# Redesigning a nanobody against a DUF4188 protein

Our target is a DUF4188 domain-containing protein from Balneolaceae, possibly just one domain of it.

Target: MNKPIYTATFIIKPKDYNDEFHALDNEIDKIALKSPGYLYKEKWFSKDGKTENIVYYWDSLEAINEFAKNPVHKIAKSRFREWYHGYKVLISEVLQTSSQGELE

Starting nanobody, numbered sequentially along the chain: QVQLQESGGGLVQPGGSLRLSCAASGLTSSIQAMGWFRQAPGKEREFVAMITRRGDFTDYADSVKGRFTISRDNGKNTVYLQMDSLKPEDTAVYYCAAAPNFLAILWDDEDEISWGQGTQVTVSS

Backbone model:
């Protein structure tokens, strides 16, 4: 059986990011890379920069849950209004994939 | 709105068992995860267990792993907490929680979680 693919998608309305945000964001990225079940991440911005979409790809819901338990997320959650107007989280299962042409 | 009704609490001796139930009603199509929290007198509310709507993922607090089992009715918005090998430290008011995803429960997001009124569990000789 092929491994399932799940996503945890964060849709964000950012404010102005500062050095402290970037340091925390870099730490979150490092934790994700070391997390069992992590596959990869995509980050997208709207043309006007007012919406950010971050999609984390995982091989299980347990992997998402374990990543979310990391204390760095408690810090980020408690301080999110310093950096975001708001955010939304989507949890999804990828049912099917296909691709054509060059995507790299 | 979502309304949650807990039942099944009571007094039990150490080593005993109880089964809690929580039925959700109202705008239940938005519920994608349900779970249980508990609050002992003078303590903060703490996570106990949760289950996704499809039943394909569960999580438990370390203090209850192996003793408590969360489950749900197929196709219904009712969850159960089977509590075995109960200890005096399990004494608390148990609250049912419902949320649009399991991360909201994990993070105890106040704006996303609907709460029941609670049911008392007392473990004493």
């Amino acid at each position: 059986m092929n491994k399932p693919i799940y996503t945890a998608t964060f849709i964000i309305k950012p404010k102005d990011y500062n050095d402290e945000f970037h340091a925390l964001d870099n730490e979150i990225d490092k934790i994700a890379l070391k997390s069992p079940g992590y596959l990869y991440k995509e980050k997208w911005f709207s043309k006007d920069g007012k919406t950010e979409n971050i999609v984390y790809y995982w091989d299980s819901l347990e992997a998402i849950n374990e990543f979310a338990k990391n204390p760095v997320h408690k810090i980020a959650k408690s301080r999110f209004r310093e950096w975001y107007h708001g955010y939304k989280v989507l949890i999804s299962e990828v049912l099917q994939t296909s691709s054509q042409g060059e995507l790299e | 709105q979502v309304q949650l009704q807990e039942s099944g609490g009571g007094l039990v001796q150490p080593g005993g068992s109880l089964r809690l139930s929580c039925a959700a009603s109202g705008l239940t199509s938005s519920i994608q995860a349900m779970g249980w929290f508990r609050q002992a007198p003078g303590k903060e509310r703490e996570f106990v267990a949760m289950i996704t709507r499809r039943g394909d993922f569960t999580d438990y607090a370390d203090s209850v792993k192996g003793r408590f089992t969360i489950s749900r009715d197929n196709g219904k918005n009712t969850v159960y907490l089977q509590m075995d090998s109960l200890k005096p430290e399990d004494t608390a008011v148990y609250y049912c929680a419902a949320a649009p995803n399991f991360l909201a429960i994990l993070w105890d997001d106040e704006d996303e979680i609907s709460w029941g009124q609670g049911t008392q569990v007392t473990v004493s000789s």

Every structure and binding change here is a computer model's prediction, not a measurement.

## Round 1: R54N and D109W

For predicted binding, R54N with D109W is harmful. In the binder's CDR2, R54 loses its salt bridge to target E93. In CDR3, tryptophan at 109 trades a salt bridge with target K77 for packing on the strand residues Y87 and V89. That packing apparently does not pay for the lost charge pairs, so we keep the starting design as the parent.

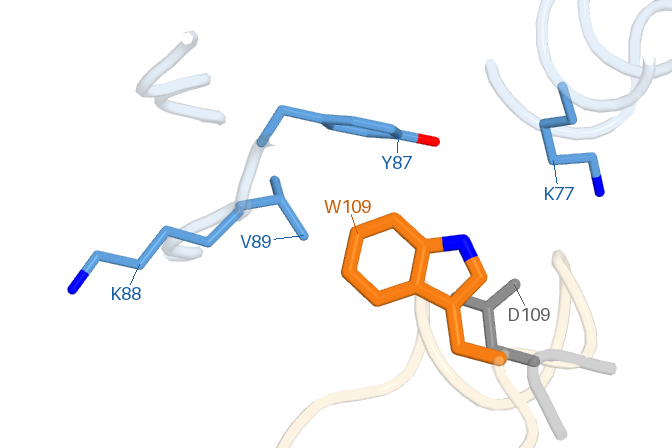
D109W beside target K77, Y87 and V89, with the old side chain gray, the new one orange and target residues blue. Each close-up shows one of several predicted models, with close polar atoms joined by dashes; the text goes by what most predictions agree on, which may be fewer bonds.

## Round 2: N101Y, F102W and D109S

If you make N101Y, F102W and D109S, predicted binding drops sharply. The model cannot place this variant with confidence. In the parent's CDR3, N101 touches target I91, while F102 sits between that strand residue and the helix bearing L61, I64 and N65. Larger rings may crowd this spot, though serine at 109 also gives up the salt bridge.

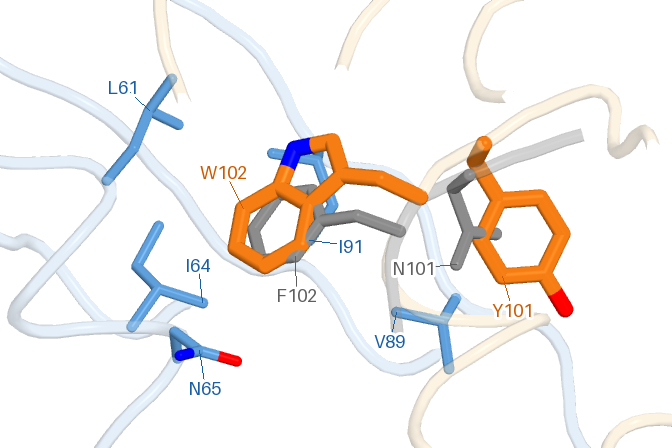
F102W and N101Y with target L61, I64, N65, V89 and I91.

## Round 3: F102G

Set F102G against the parent, and the parent has a large predicted advantage. Glycine removes the ring from a mostly hydrophobic patch and loosens the backbone, and no reliable pose remains. Since this mutation comes alone, we can infer that F102 is an anchor.

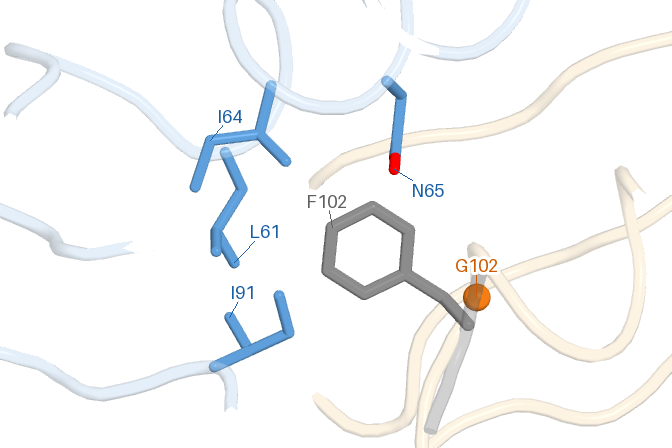
F102G with target L61, I64, N65 and I91.

## Round 4: F102Y and W107F

Looking at F102Y with W107F, the predicted verdict is strongly unfavorable. The parent's W107, also in CDR3, rests against target F10, A68 and K77 and hydrogen-bonds to the A68 backbone. Phenylalanine cannot donate that bond, and tyrosine brings a hydroxyl to the greasy patch around 102. The pose is uncertain, and we cannot separate the two effects.

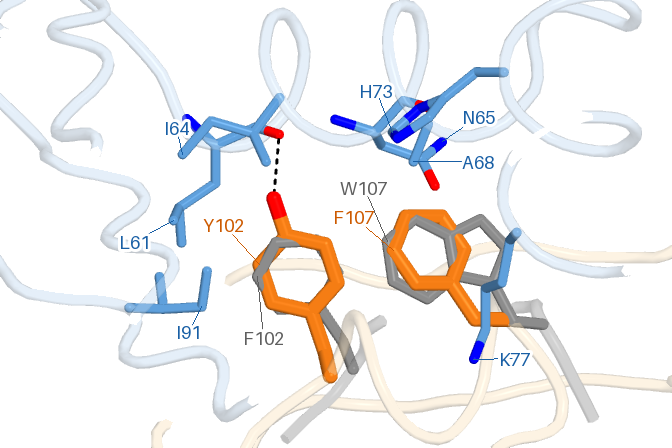
W107F and F102Y amid target I64, A68, K77 and I91.

## Round 5: S29F, I31Y and F102G

For modelled binding, combining S29F, I31Y and F102G is very harmful. Neither CDR1 position touches the target steadily in the parent, and the variant finds no convincing pose. Losing F102 was enough to do that earlier, and the added rings provide no rescue.

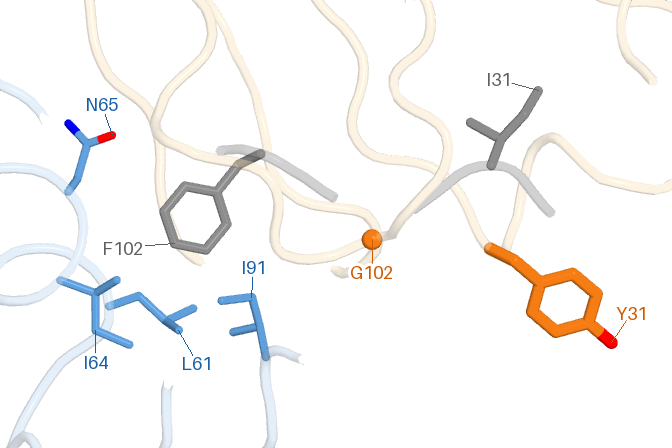
F102G and I31Y, overlaid on the parent's pose, with target L61, I64, N65 and I91.

## Round 6: F102E and W107L

Make F102E and W107L, and expected binding goes far down. We have no dependable pose to inspect. Plausibly, glutamate is costly to bury against target L61, I64 and I91, while leucine offers less surface than tryptophan and no side-chain hydrogen bond.

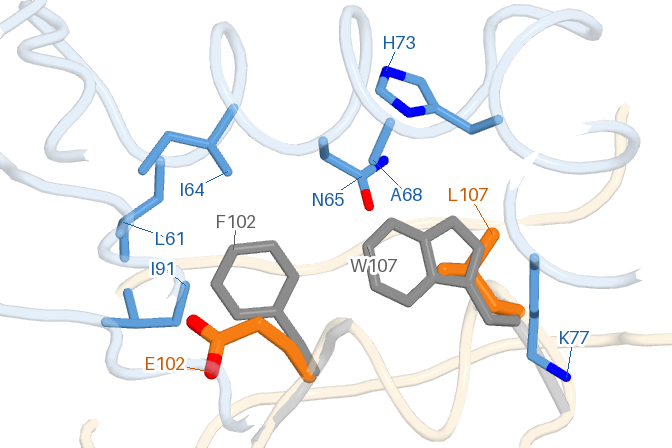
W107L and F102E, overlaid on the parent's pose, with target I64, A68, K77 and I91.

## Round 7: F102W and W107F

F102W with W107F versus the parent: the prediction favors the parent by a wide margin. Both positions stay aromatic, yet the model cannot settle the complex. Ring shape may matter at one or both sites.

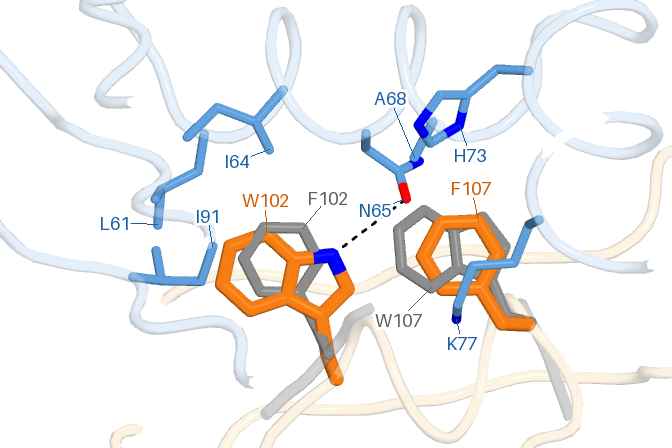
W107F and F102W near target L61, A68, H73 and I91.

## Round 8: L106P

For L106P, the computed binding verdict is unfavorable. This CDR3 leucine lies against A68 and K69 on the target's helix. Proline exchanges that packing for a backbone hydrogen bond to target K74, and neighboring W107 loses target F10. Its rigid ring probably reshapes the loop.

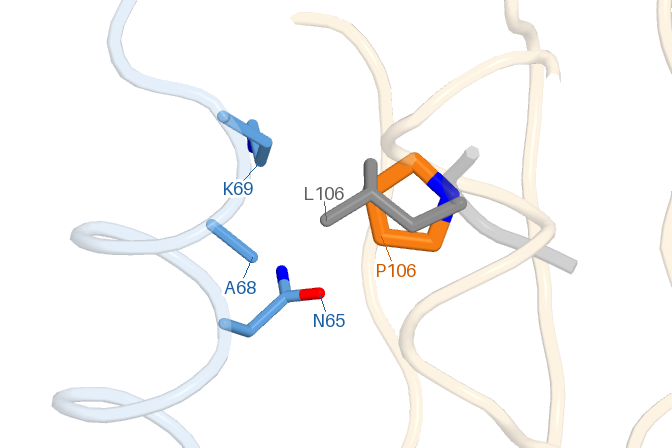
L106P with target N65, A68 and K69.

## Round 9: F57N and D59V

F57N with D59V is detrimental to predicted binding. In the parent's CDR2, F57 covers target L61, E62 and N65, while D59 hydrogen-bonds to N65 and forms a salt bridge with K69. Asparagine keeps L61 and bonds to N65, but valine can only pack. The pose shifts, R54 loses target E93, F102 loses I64 and N65, and binder D62 approaches the like-charged target E66. So this pair seems to help position the whole nanobody.

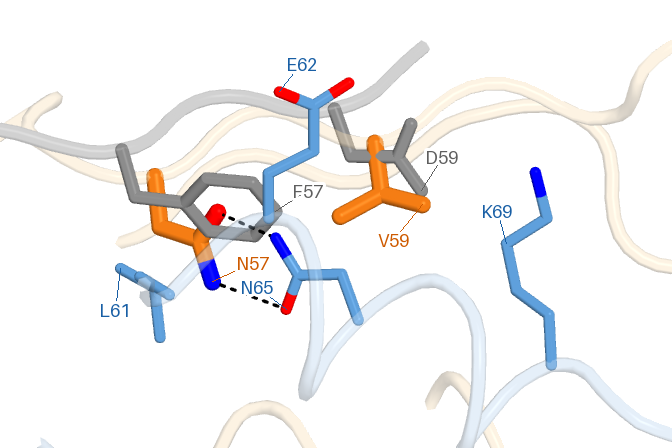
F57N and D59V with target L61, E62, N65 and K69.

## Round 10: R54I, N101L and L103N

If you introduce R54I, N101L and L103N, predicted binding falls steeply. Isoleucine cannot pair with target E93, leucine changes the contact with I91, and asparagine puts a polar group where CDR3's L103 met I64 and I91. Without a trustworthy pose, any of them could be responsible.

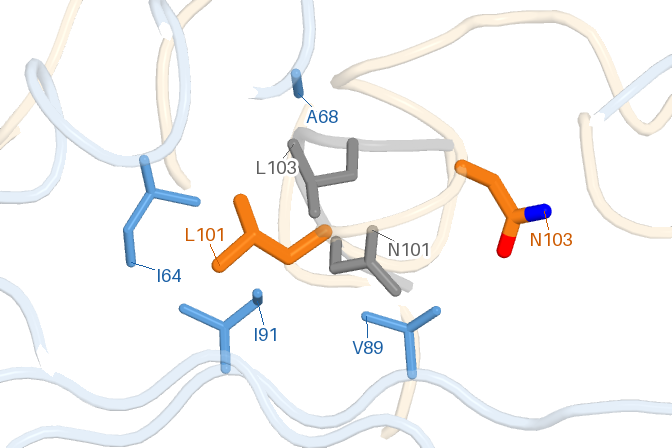
N101L and L103N, overlaid on the parent's pose, with target I64, A68, V89 and I91.

## Round 11: N101L and F102W

Compare N101L plus F102W with the parent, and the parent is far ahead in predicted binding. Again the placement is uncertain. Both side chains become more hydrophobic beside target I91, which suggests that greasiness alone is not enough here.

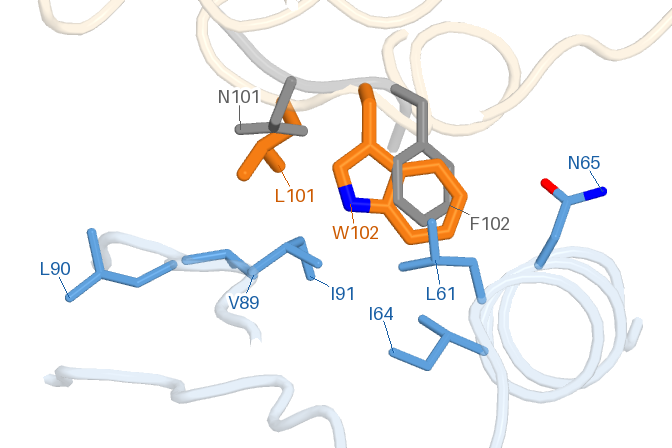
F102W and N101L with target L61, I64, V89 and I91.

## Round 12: L106W

Looking at L106W, the predicted verdict is favorable. Tryptophan keeps target A68 and K69, extends to N65 and hydrogen-bonds to it. A broad ring with a donor seems to suit this partly polar helix face. Elsewhere, binder D108 and D111 gain salt bridges to target K74 and R81, although R54 loses E93 and W107 stops packing on A68. This becomes our parent.

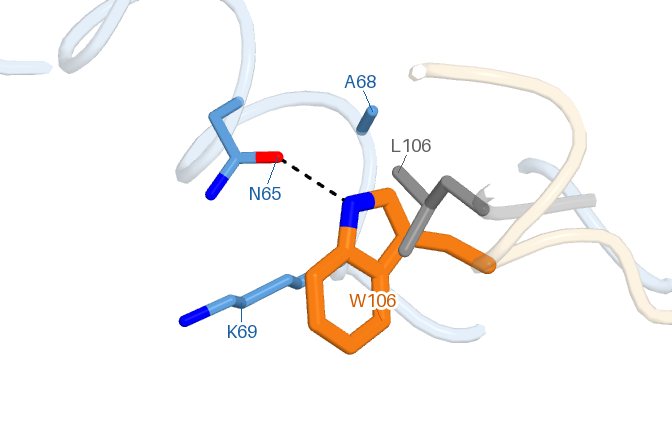
L106W with target N65, A68 and K69.

## Round 13: F102W, W106L and D108G

For computed binding, F102W, W106L and D108G together are very harmful. W102 does fit against target L61, I64 and I91, with a hydrogen bond to N65. But leucine at 106 gives up its predecessor's hold on N65, and glycine at 108 loses the K74 salt bridge. Undoing the previous gain probably explains part of the drop.

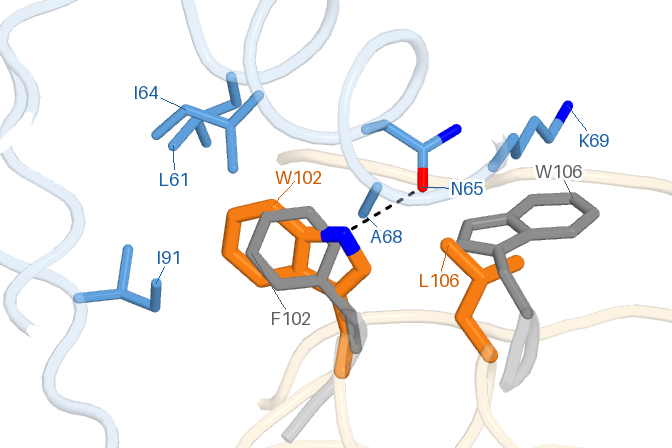
F102W and W106L with target L61, N65, A68 and K69.

## Round 14: S30R and D109M

If you make S30R and D109M, predicted binding goes up. Position 30, in CDR1, has no steady contact before or after. D109 has none in this parent either, whereas methionine reaches target Y87 and V89. Binder N101, L103 and W107 pick up target I91, V89 and A68 respectively, though D108's salt bridge goes. A flexible nonpolar chain on the strand is the likelier explanation, but it is not tested alone. We carry both mutations forward.

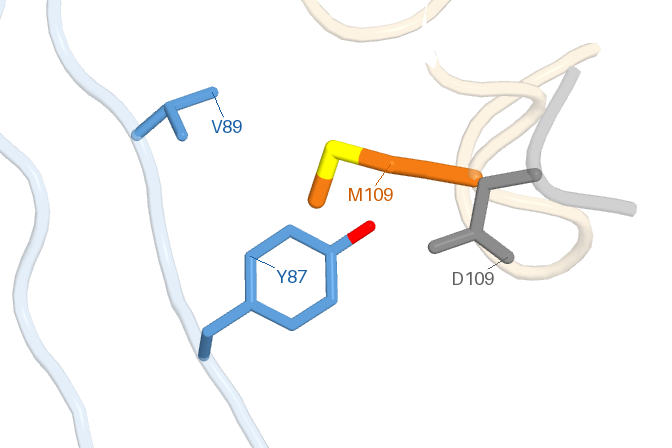
D109M with target Y87 and V89, the old binder overlaid on the new pose.

## Round 15: F102W

F102W alone versus the new parent: the predicted advantage goes to the parent. Tryptophan retains target N65 but loses L61, I64 and I91, and binder M109 slips off V89. The larger ring can reach this patch, as in round 13, but appears to suit it less well than phenylalanine.

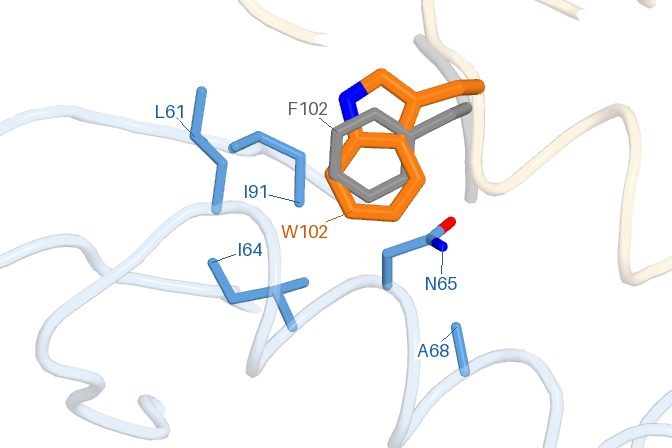
F102W with target L61, I64, N65 and I91.

## Round 16: A104F

On A104F, the modelled binding verdict is unfavorable. This CDR3 alanine has no steady contact, and phenylalanine only grazes target Y87 and V89. Meanwhile binder N101, F102 and L103 lose target I91, I64 and V89 respectively. The bulk seems to disturb its neighbors for little return.

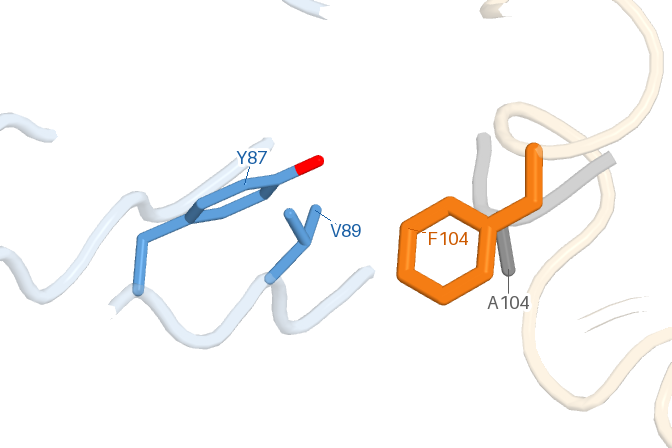
A104F with target Y87 and V89.

## Round 17: Q32N, G55R and W107F

For predicted binding, Q32N, G55R and W107F together are beneficial. Position 32 in CDR1 stays out of steady contact. In CDR2, arginine replaces a noncontacting glycine, restores a salt bridge to target E93 and takes over L61 from F57. F107 keeps target F10, A68, H73 and V89, while losing K77 and the backbone hydrogen bond. The arginine may drive the gain, but we cannot isolate it. All three pass into the new parent.

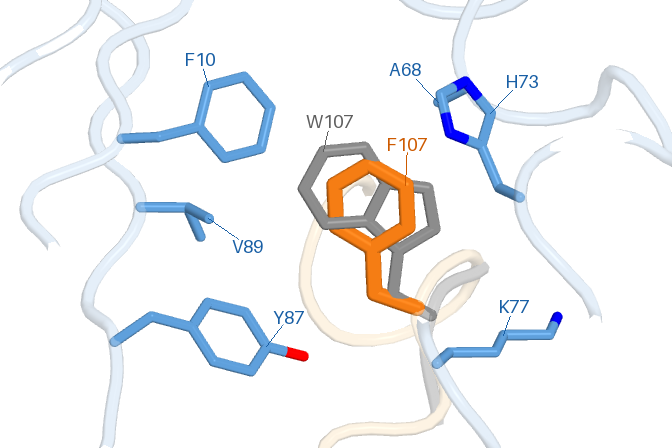
W107F with target F10, A68, H73, K77 and V89.

## Round 18: D59N

Make D59N, and expected binding goes down. Asparagine hydrogen-bonds to target N65, E66 and K69 and removes a like-charge encounter with E66, which sounds attractive. But it gives up the K69 salt bridge, and that charge pair apparently matters more.

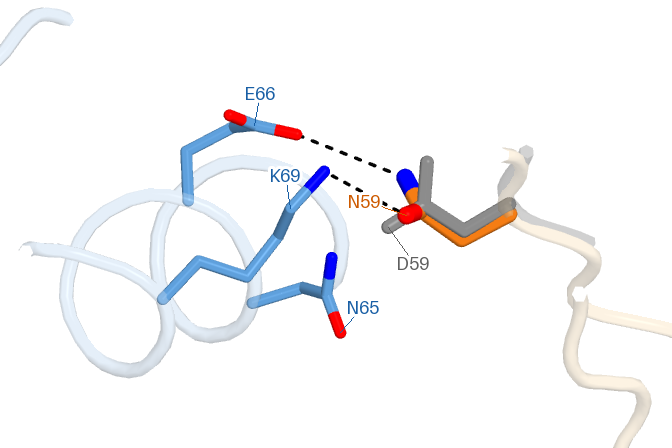
D59N with target N65, E66 and K69.

## Round 19: N101G, F102L and D108I

Weigh N101G, F102L and D108I against the parent, and the prediction strongly favors the parent. No credible pose emerges. D108 only brushes target K77 in the parent, so suspicion falls on losing N101's side chain beside I91 and the flat ring at 102.

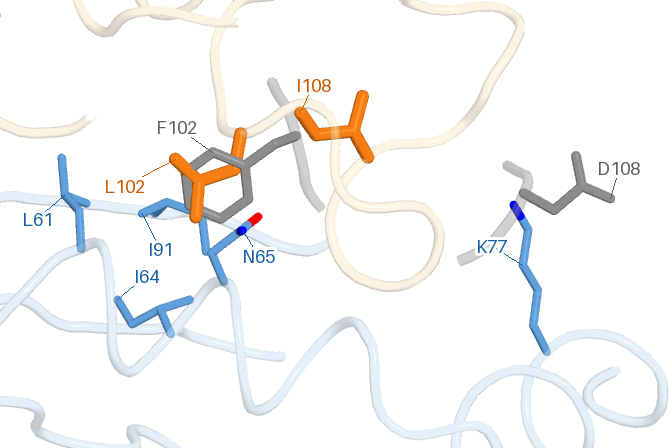
F102L and D108I with target L61, I64, K77 and I91.

## The final design

The best design comes from round 17 and carries S30R, Q32N, G55R, L106W, W107F and D109M. It is predicted to bind far better than the start, with a confidently modelled interface.

Final sequence: QVQLQESGGGLVQPGGSLRLSCAASGLTSRINAMGWFRQAPGKEREFVAMITRRRDFTDYADSVKGRFTISRDNGKNTVYLQMDSLKPEDTAVYYCAAAPNFLAIWFDMEDEISWGQGTQVTVSS

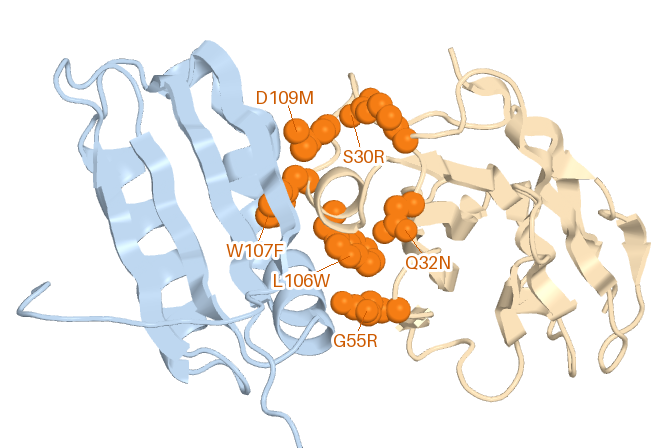
The final complex, with the target pale blue, the binder pale orange and side chains that differ from the start as orange spheres.

## What this target wants

The predictions favor a hydrophobic CDR3 spanning the target's helices and strands. At its center is phenylalanine at 102, against target L61, I64, N65 and I91, flanked by N101 and L103. Tryptophan at 106 suits target N65, A68 and K69. Position 107 accepts either phenylalanine or tryptophan near target F10 and H73, and methionine at 109 appears to suit Y87 and V89.

Around that core, the model favors complementary charges: binder R55 with target E93, D59 with K69, and E110 with R81, with F57 lying along the helix.

As for what to avoid, every variant that replaces F102 is predicted to bind worse, even with another aromatic. The predictions also argue against proline at 106, a bulky ring at 104, and removing the negative charge at 59.